A nanobody against nitrogen regulatory protein P-II

The target is nitrogen regulatory protein P-II from the Terrabacteria group: MELKNAKLVVIITEAAIESNIISLIKSMGIKGYTIYHGVTGEGDRGVRFGSGGLGGFGENVRIETVISSEEKAEKVMREVCEQYLNNYAGIVYATDVRVIRIEKFSKK

The starting binder is a nanobody (VHH): QVQLQESGGGLVQPGGSLRLSCAASGSIASANYMGWYRQPPGKQREWVATINRSDRTFYADSVKGRFAISRDNAKNTVYLQMNDLKPEDTAVYYCNALQQGSNSWGQGTQVTVSS

Computed backbone of the complex, before any changes:
């Protein structure tokens, strides 16, 4: 059993662009991710206004992926930010994590 | 909210070219992004190219240098010029528009690259 270093990349943004973000990161070879729905919050830019009962704006999504290559993690962060976060509210960040890979264990 | 219709798909030999068109039922001038995605046989939909309101373009690594996205706001149409086509480019290609308050997808056009 061995701990390996990796990056946990976290993307929090408007739910309306979830499928676009997922397709983007898959194009970079990301195969595993977790999506959290029903996420709310307020940042420096605030949560985008929605029409409430009419449009569904203001909902956020949190997408997480563990990436072993620092270079790939940085590319994912850059592409998400450059393509989407100038026009959509959100944040992308990464943190250092250690992961255990044991052949007999199932991860999530 | 716009409706999108792709056209221009077909059968082509490796090394050949195709130009896909995506006609929109309304103005695309205010769209934050227009894009092309593809779904290869038995695989999930993947991103191909994006063009933003300022005509800045972005491409997946697998198509850089071979594909070019463009748009004509007067005709409400987005194009994907595909050159030097390879068998791995075989897929259903979808047009996408991200506008304020909406995310619209077309029905797709089949591109098949085979000898």
């Amino acid at each position: 059993m061995e701990l390996k270093n990796a990056k946990l990349v976290v993307i929090i943004t408007e739910a309306a662009i979830e499928s676009n973000i997922i397709s983007l990161i898959k194009s970079m070879g990301i195969k595993g991710y977790t999506i959290y729905h029903g996420v709310t919050g307020e940042g420096d830019r605030g949560v985008r206004f929605g029409s409430g009962g009419l449009g569904g704006f203001g909902e956020n999504v949190r997408i997480e992926t563990v990436i072993s290559s620092e270079e790939k993690a940085e590319k994912v962060m850059r592409e998400v930010c450059e393509q989407y976060l100038n026009n959509y509210a959100g944040i992308v960040y990464a943190t250092d994590v250690r992961v255990i890979r044991i052949e007999k264990f199932s991860k999530k | 909210q716009v409706q999108l219709q792709e056209s221009g798909g077909g059968l082509v030999q490796p090394g050949g070219s195709l130009r896909l068109s995506c006609a929109a039922s309304g103005s695309i001038a205010s769209a934050n992004y227009m894009g092309w995605y593809r779904q290869p046989p038995g695989k999930q939909r993947e991103w191909v190219a994006t063009i933003n309101r300022s005509d800045r373009t972005f491409y997946a690594d697998s198509v850089k240098g071979r594909f070019a996205i463009s748009r004509d706001n007067a005709k409400n149409t987005v194009y994907l010029q595909m050159n030097d086509l390879k068998p791995e480019d075989t897929a259903v290609y979808y047009c996408n528009a991200l506008q304020q308050g909406s995310n619209s997808w077309g029905q797709g056009t089949q591109v098949t690259v085979s000898s």

The site is largely helical, taking in target residues N20, S23, L24, K75, E82, Q83 and Y84, with loop residues A16, I17, N87 and Y88 alongside. The nanobody meets it with its CDR loops and its framework, where Y37 hydrogen-bonds to target N20 and Y84, and W47 rests on target S23, L24 and Q83. Numbering is sequential along each chain, not by an antibody scheme.

All structures and binding outcomes here are computed, not measured. Each round makes substitutions in the parent, the best design so far, and is judged against it.

Round 1 tries R56N/F58L/Q100E, and predicted affinity decreases sharply. In the parent's CDR2, R56 forms a salt bridge with target E82, and F58 lies against target E82 and Q83. Asparagine lacks the charge and leucine the flat ring, which may explain why the variant cannot be placed reliably. Binder Q100 has no steady contact to lose.

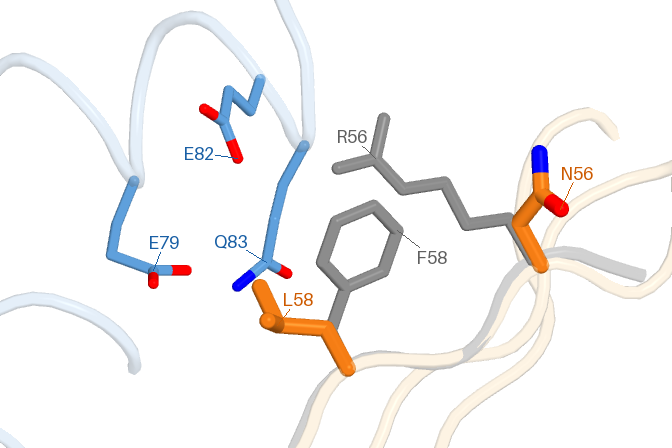
F58L and R56N laid onto the parent's pose, with old side chains gray, new ones orange and target E79, E82 and Q83 blue. In every panel, a dashed line is a polar contact in that particular model; the text goes by what most predictions agree on, which may be fewer bonds.

Round 2, L98I/G101P, is disfavored by the calculation, and its pose is uncertain. The parent's L98, in CDR3, nestles against target I17, N20 and Y84, while G101 grazes target F57. Isoleucine branches closer to the backbone and proline restricts the loop, so either could spoil the fit.

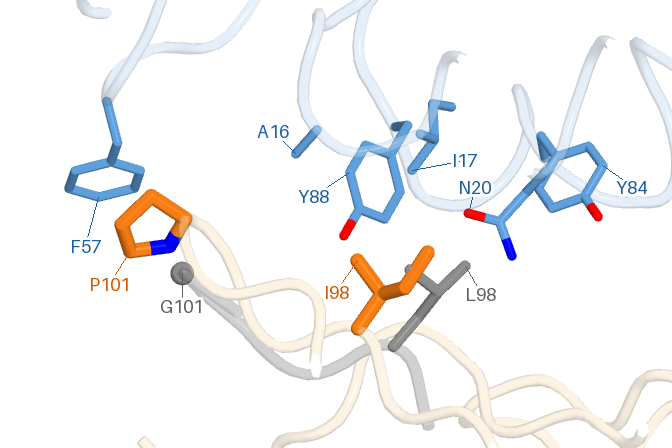
L98I and G101P near target I17, N20, F57 and Y84.

With N32R/T50V/F58P in round 3, predicted affinity decreases steeply and no dependable pose emerges. Binder N32 leans on target N87, and T50 brushes target Q83 and Y84. Arginine adds bulk, valine removes a hydroxyl, and proline takes away the F58 ring while possibly distorting its strand.

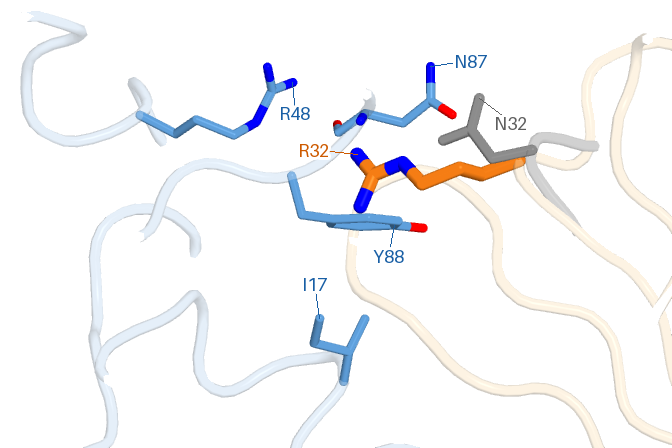
N32R on the parent's pose, near target N87 and Y88.

Round 4 brings N96T/L98F, which the calculation strongly disfavors. The parent's N96 hydrogen-bonds to target N20, the same residue L98 lies against. The variant's placement is unclear, but threonine may be too short for that bond and phenylalanine too large for the space.

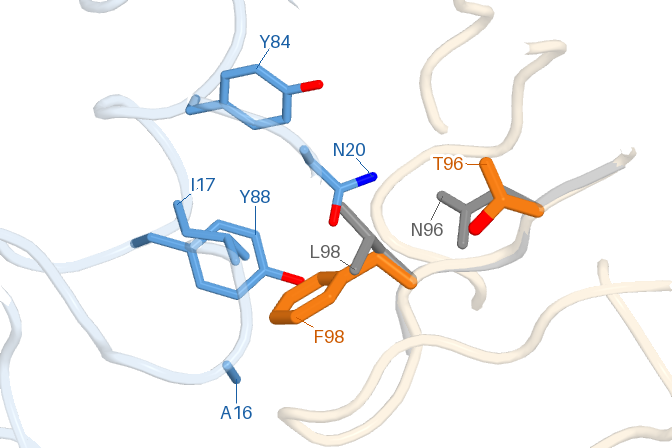
L98F and N96T on the parent's pose, near target I17, N20 and Y84.

For N96Q/Q100M/S102T in round 5, predicted affinity decreases greatly, with no convincing pose. Of these CDR3 positions, only 96 makes a steady contact in the parent. Glutamine keeps the amide but extends it, so the bond to target N20 may depend on reach as well as chemistry.

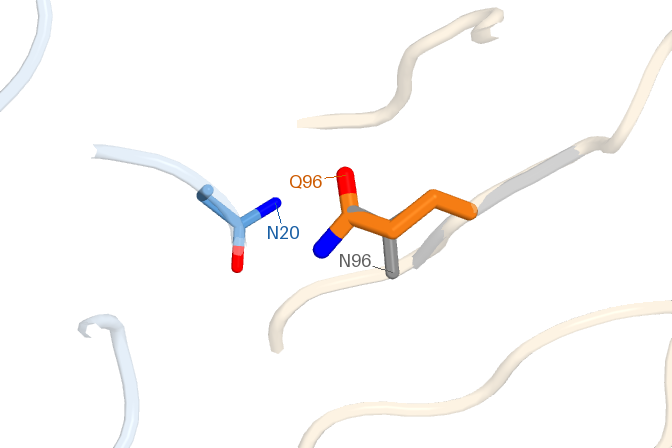
N96Q on the parent's pose, beside target N20.

Round 6, F58D/N103Q, is heavily disfavored and leaves the binding mode unresolved. The parent's N103 hydrogen-bonds to target N20 and the backbone of target A16, an arrangement a longer amide might overshoot. Aspartate at 58 would also put negative charge near target E82.

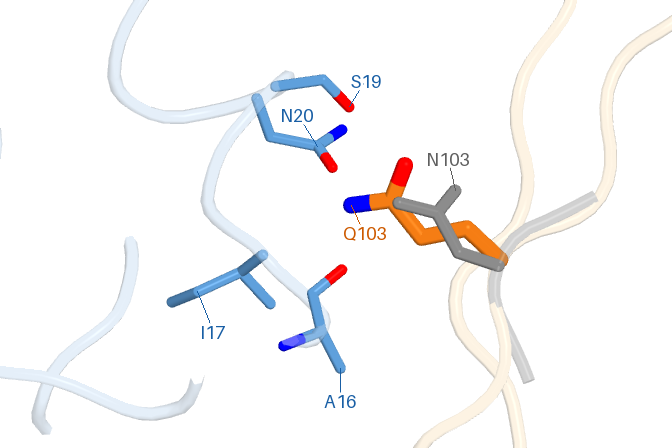
N103Q on the parent's pose, near target A16, I17, S19 and N20.

Round 7 tests F58N/N103S, and predicted affinity again decreases sharply, without a trustworthy pose. No charge is added this time, so repulsion is not needed for a loss. Both side chains shrink, plausibly giving up the packing on target E82 and Q83 and the bonds to A16 and N20.

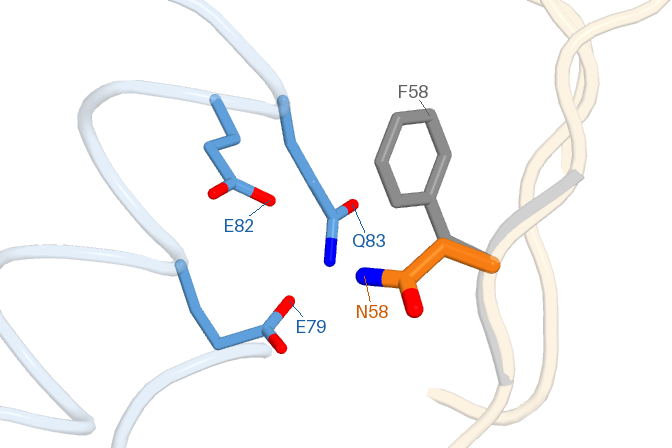
F58N on the parent's pose, near target E79, E82 and Q83.

Y33D/T50N/N96H, in round 8, is strongly disfavored. The parent's Y33, in CDR1, spreads across target Q83, Y84, N87 and Y88, hydrogen-bonding to N87 and the Q83 backbone. Aspartate cannot cover that surface, but the changes at 50 and at the N20-binding position 96 could equally be responsible, and the pose is too uncertain to tell.

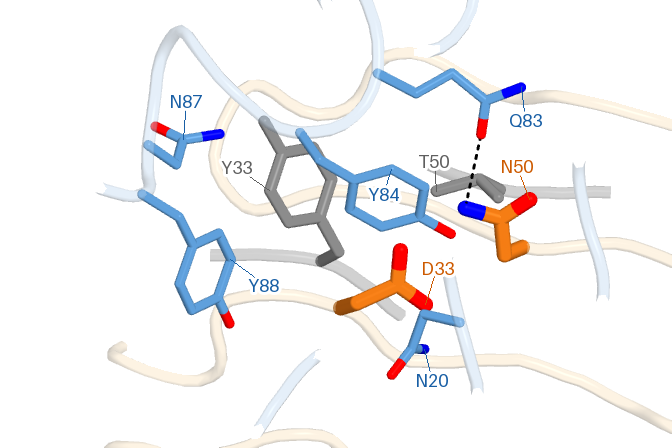
Y33D and T50N near target Q83, Y84, N87 and Y88.

Round 9 introduces S30D/Y33T/Q99R, and predicted affinity increases greatly, making this the new parent. Binder T33 merely grazes target Q83, giving up the tyrosine's contacts. Position 30 still has no steady contact, and R99 only brushes target Y88, as Q99 did. These contacts do not explain the gain. In the new parent, however, N32 and L98 also pack against target Y88, and N32 hydrogen-bonds to it. A smaller residue 33 may let its neighbors settle closer, though no substitution can be credited alone.

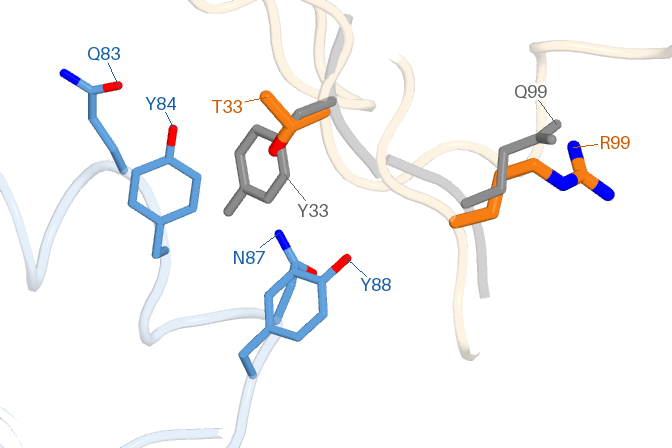
Y33T and Q99R near target Q83, Y84, N87 and Y88.

In round 10, N32E/F58T is disfavored by a wide margin and cannot be positioned with confidence. Glutamate is longer than asparagine and charged, which may upset the fit against target N87 and Y88. Threonine offers target E82 and Q83 much less surface than F58 does.

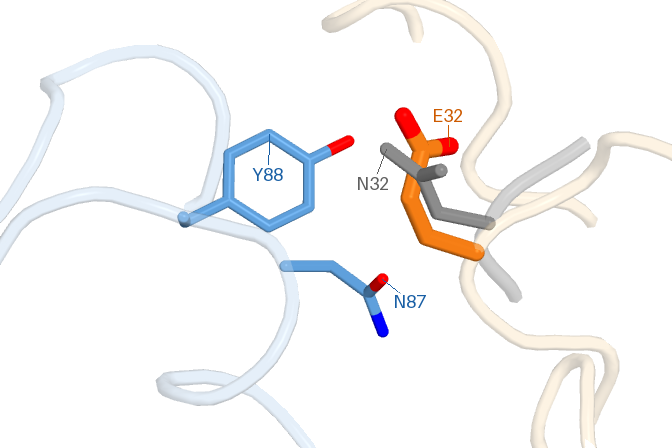
N32E beside target N87 and Y88.

Round 11 tries F58G/Q100G, and predicted affinity decreases steeply. Binder G58 hardly reaches target Q83, and the nearby salt bridge from R56 to target E82 disappears, suggesting that the ring helps hold CDR2 in place. G100 gains a backbone hydrogen bond to target Y88, and binder E46 now meets target S27, but these evidently do not compensate.

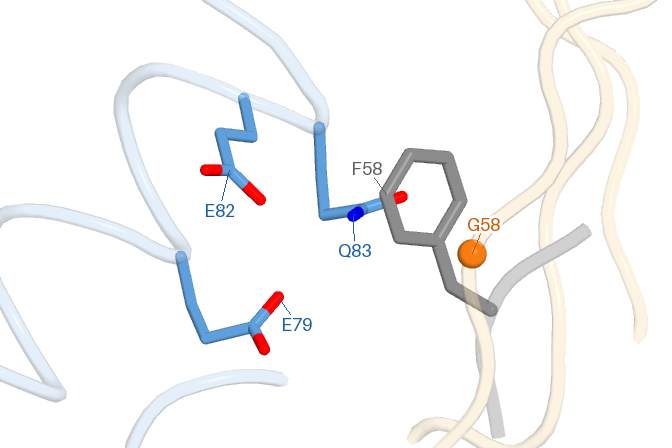
F58G near target E79, E82 and Q83.

The calculation strongly disfavors round 12's variant, R56F/L98N/Q100V, and finds no reliable pose. Phenylalanine cannot form the salt bridge to target E82, and asparagine puts a polar group where leucine meets target I17, Y84 and Y88. The parent's Q100 only skims target N87.

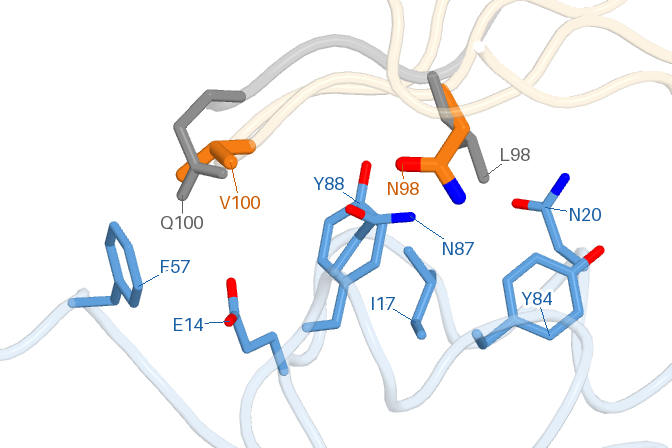
L98N and Q100V on the parent's pose, near target I17, Y84, N87 and Y88.

With L98F/R99Y in round 13, predicted affinity decreases sharply and the placement is doubtful. Binder R99 has only slight contact with target Y88, so the likelier problem is a ring crowding the space leucine fills.

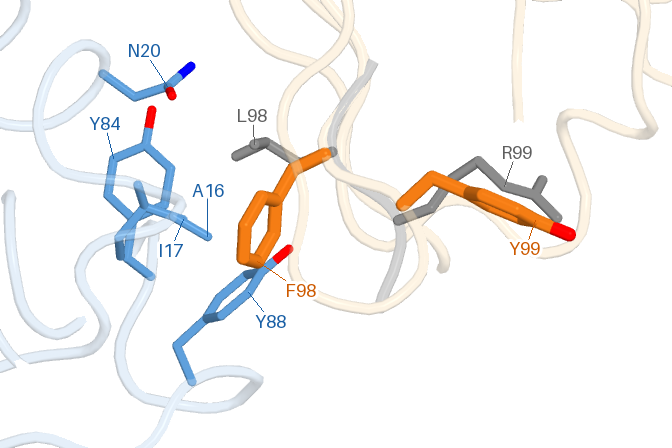
L98F and R99Y on the parent's pose, near target I17, Y84 and Y88.

Round 14, R56D/N96Y/L98E, is heavily disfavored, with no credible pose. Each change is a plausible cause: aspartate faces the like-charged target E82, tyrosine replaces the small amide bonded to target N20, and glutamate brings charge to a largely hydrophobic patch.

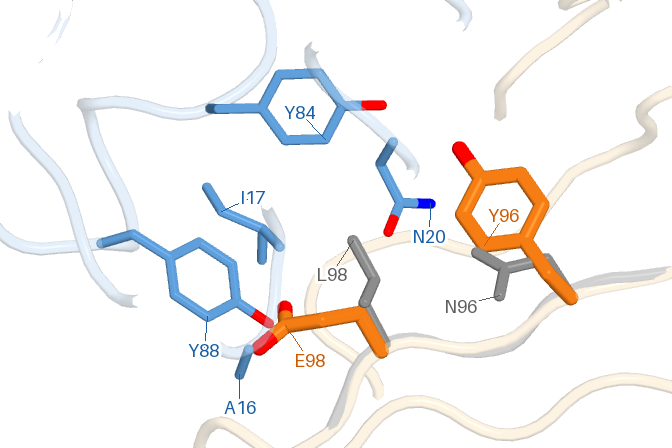
L98E and N96Y on the parent's pose, near target I17, N20 and Y84.

For F58Y/L98F/R99S in round 15, predicted affinity decreases greatly and the complex is poorly defined. Tyrosine preserves the ring that meets target E82 and Q83. But L98F appears in other losing variants too, so this says little about whether 58 tolerates a hydroxyl.

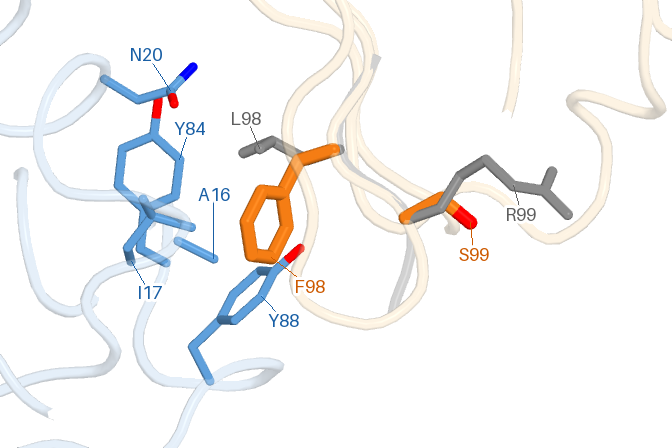
L98F and R99S on the parent's pose, near target I17, Y84 and Y88.

Round 16 makes N32D/T33Y, which is strongly disfavored. Binder D32 keeps the packing and hydrogen bond with target Y88 but loses N87, and the restored tyrosine packs only on target Y84. Elsewhere, hydrogen bonds vanish from binder Y37 to target Y84, T50 to Q83, and N96 to N20. This fits the idea that bulk at 33 displaces its neighbors, although the new charge at 32 could contribute.

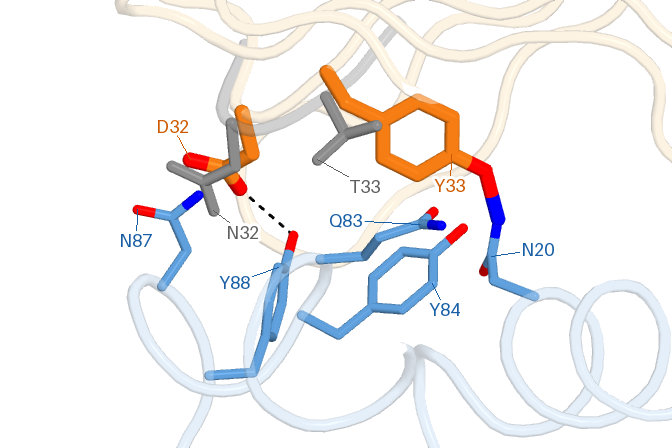
T33Y and N32D near target Q83, Y84, N87 and Y88.

Round 17, M34V/G101A, is favored by the calculation and becomes the parent. Binder residue 34 has no steady target contact before or after, and A101 just brushes target A16. In the framework, Q44 gains packing on target K26, and E46 on target S27. The effect may be indirect, with valine adjusting the nanobody's core or alanine steadying CDR3.

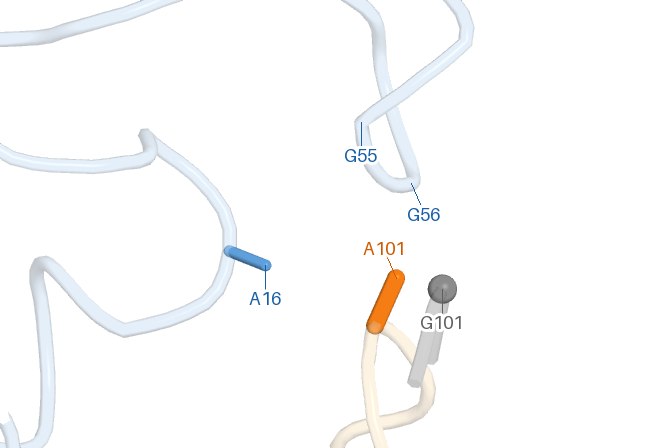
G101A near target A16, G55 and G56.

With T33V/N96F/L98M in round 18, predicted affinity decreases sharply and the pose is unreliable. Valine is close in size to T33, which only grazes target Q83 and Y84. The likelier costs are phenylalanine's inability to hydrogen-bond to target N20 and a flexible methionine replacing the well-seated leucine.

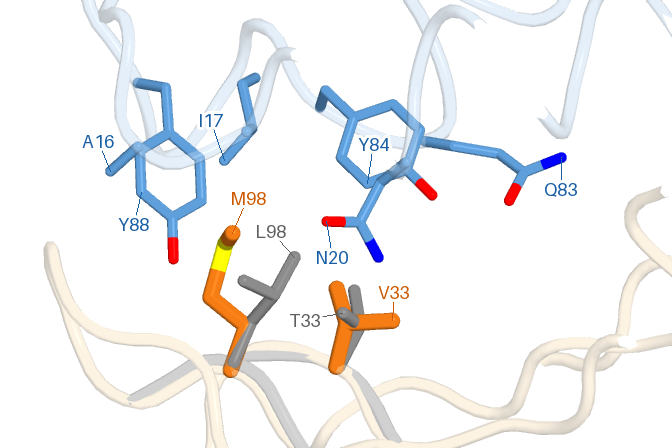
L98M and T33V on the parent's pose, near target I17, Q83, Y84 and Y88.

The best design overall comes from round 17 and carries S30D/Y33T/M34V/Q99R/G101A. Its interface is confidently modelled, and its predicted affinity is far above that of the start.

Its sequence is: QVQLQESGGGLVQPGGSLRLSCAASGSIADANTVGWYRQPPGKQREWVATINRSDRTFYADSVKGRFAISRDNAKNTVYLQMNDLKPEDTAVYYCNALRQASNSWGQGTQVTVSS

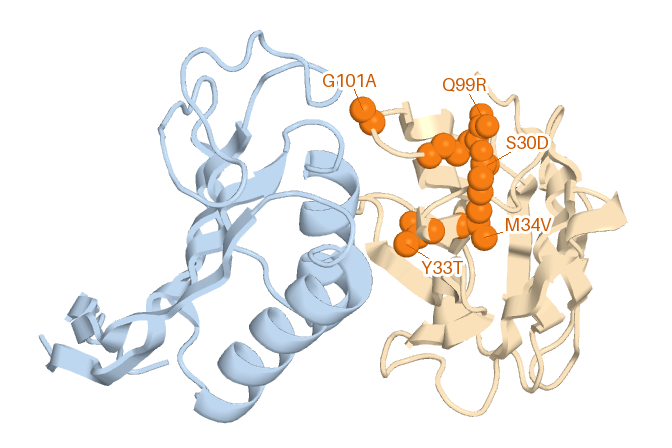
The whole final complex, with the target pale blue, the binder pale orange and side chains that differ from the start as orange spheres.

The predictions favor a binder that surrounds target N20 with hydrogen-bonding partners, here Y37, N96 and N103, and fills the patch formed by target I17, Y84 and Y88 with leucine at 98. They favor a positive charge at 56 for target E82, phenylalanine at 58 against target E82 and Q83, and a small neutral amide at 32 beside target N87 and Y88. Binder T50 adds a hydrogen bond to target Q83. The framework, never varied here, supplies W47 against target S23, L24, S27 and Q83, Q44 for target K26, and D61 for target K75, though binder K64 puts a like charge near that lysine.

What the predictions disfavor is losing the ring at 58 or the charge at 56, resizing the asparagines at 96 and 103, adding charge at 32, or changing the shape or polarity of L98. Substitutions always came in groups, so each of these preferences is an inference. The computed gains come with a small threonine at 33, in place of a tyrosine rich in contacts, and with changes at positions that hardly meet the target, while the residues facing target N20 and E82 stay intact.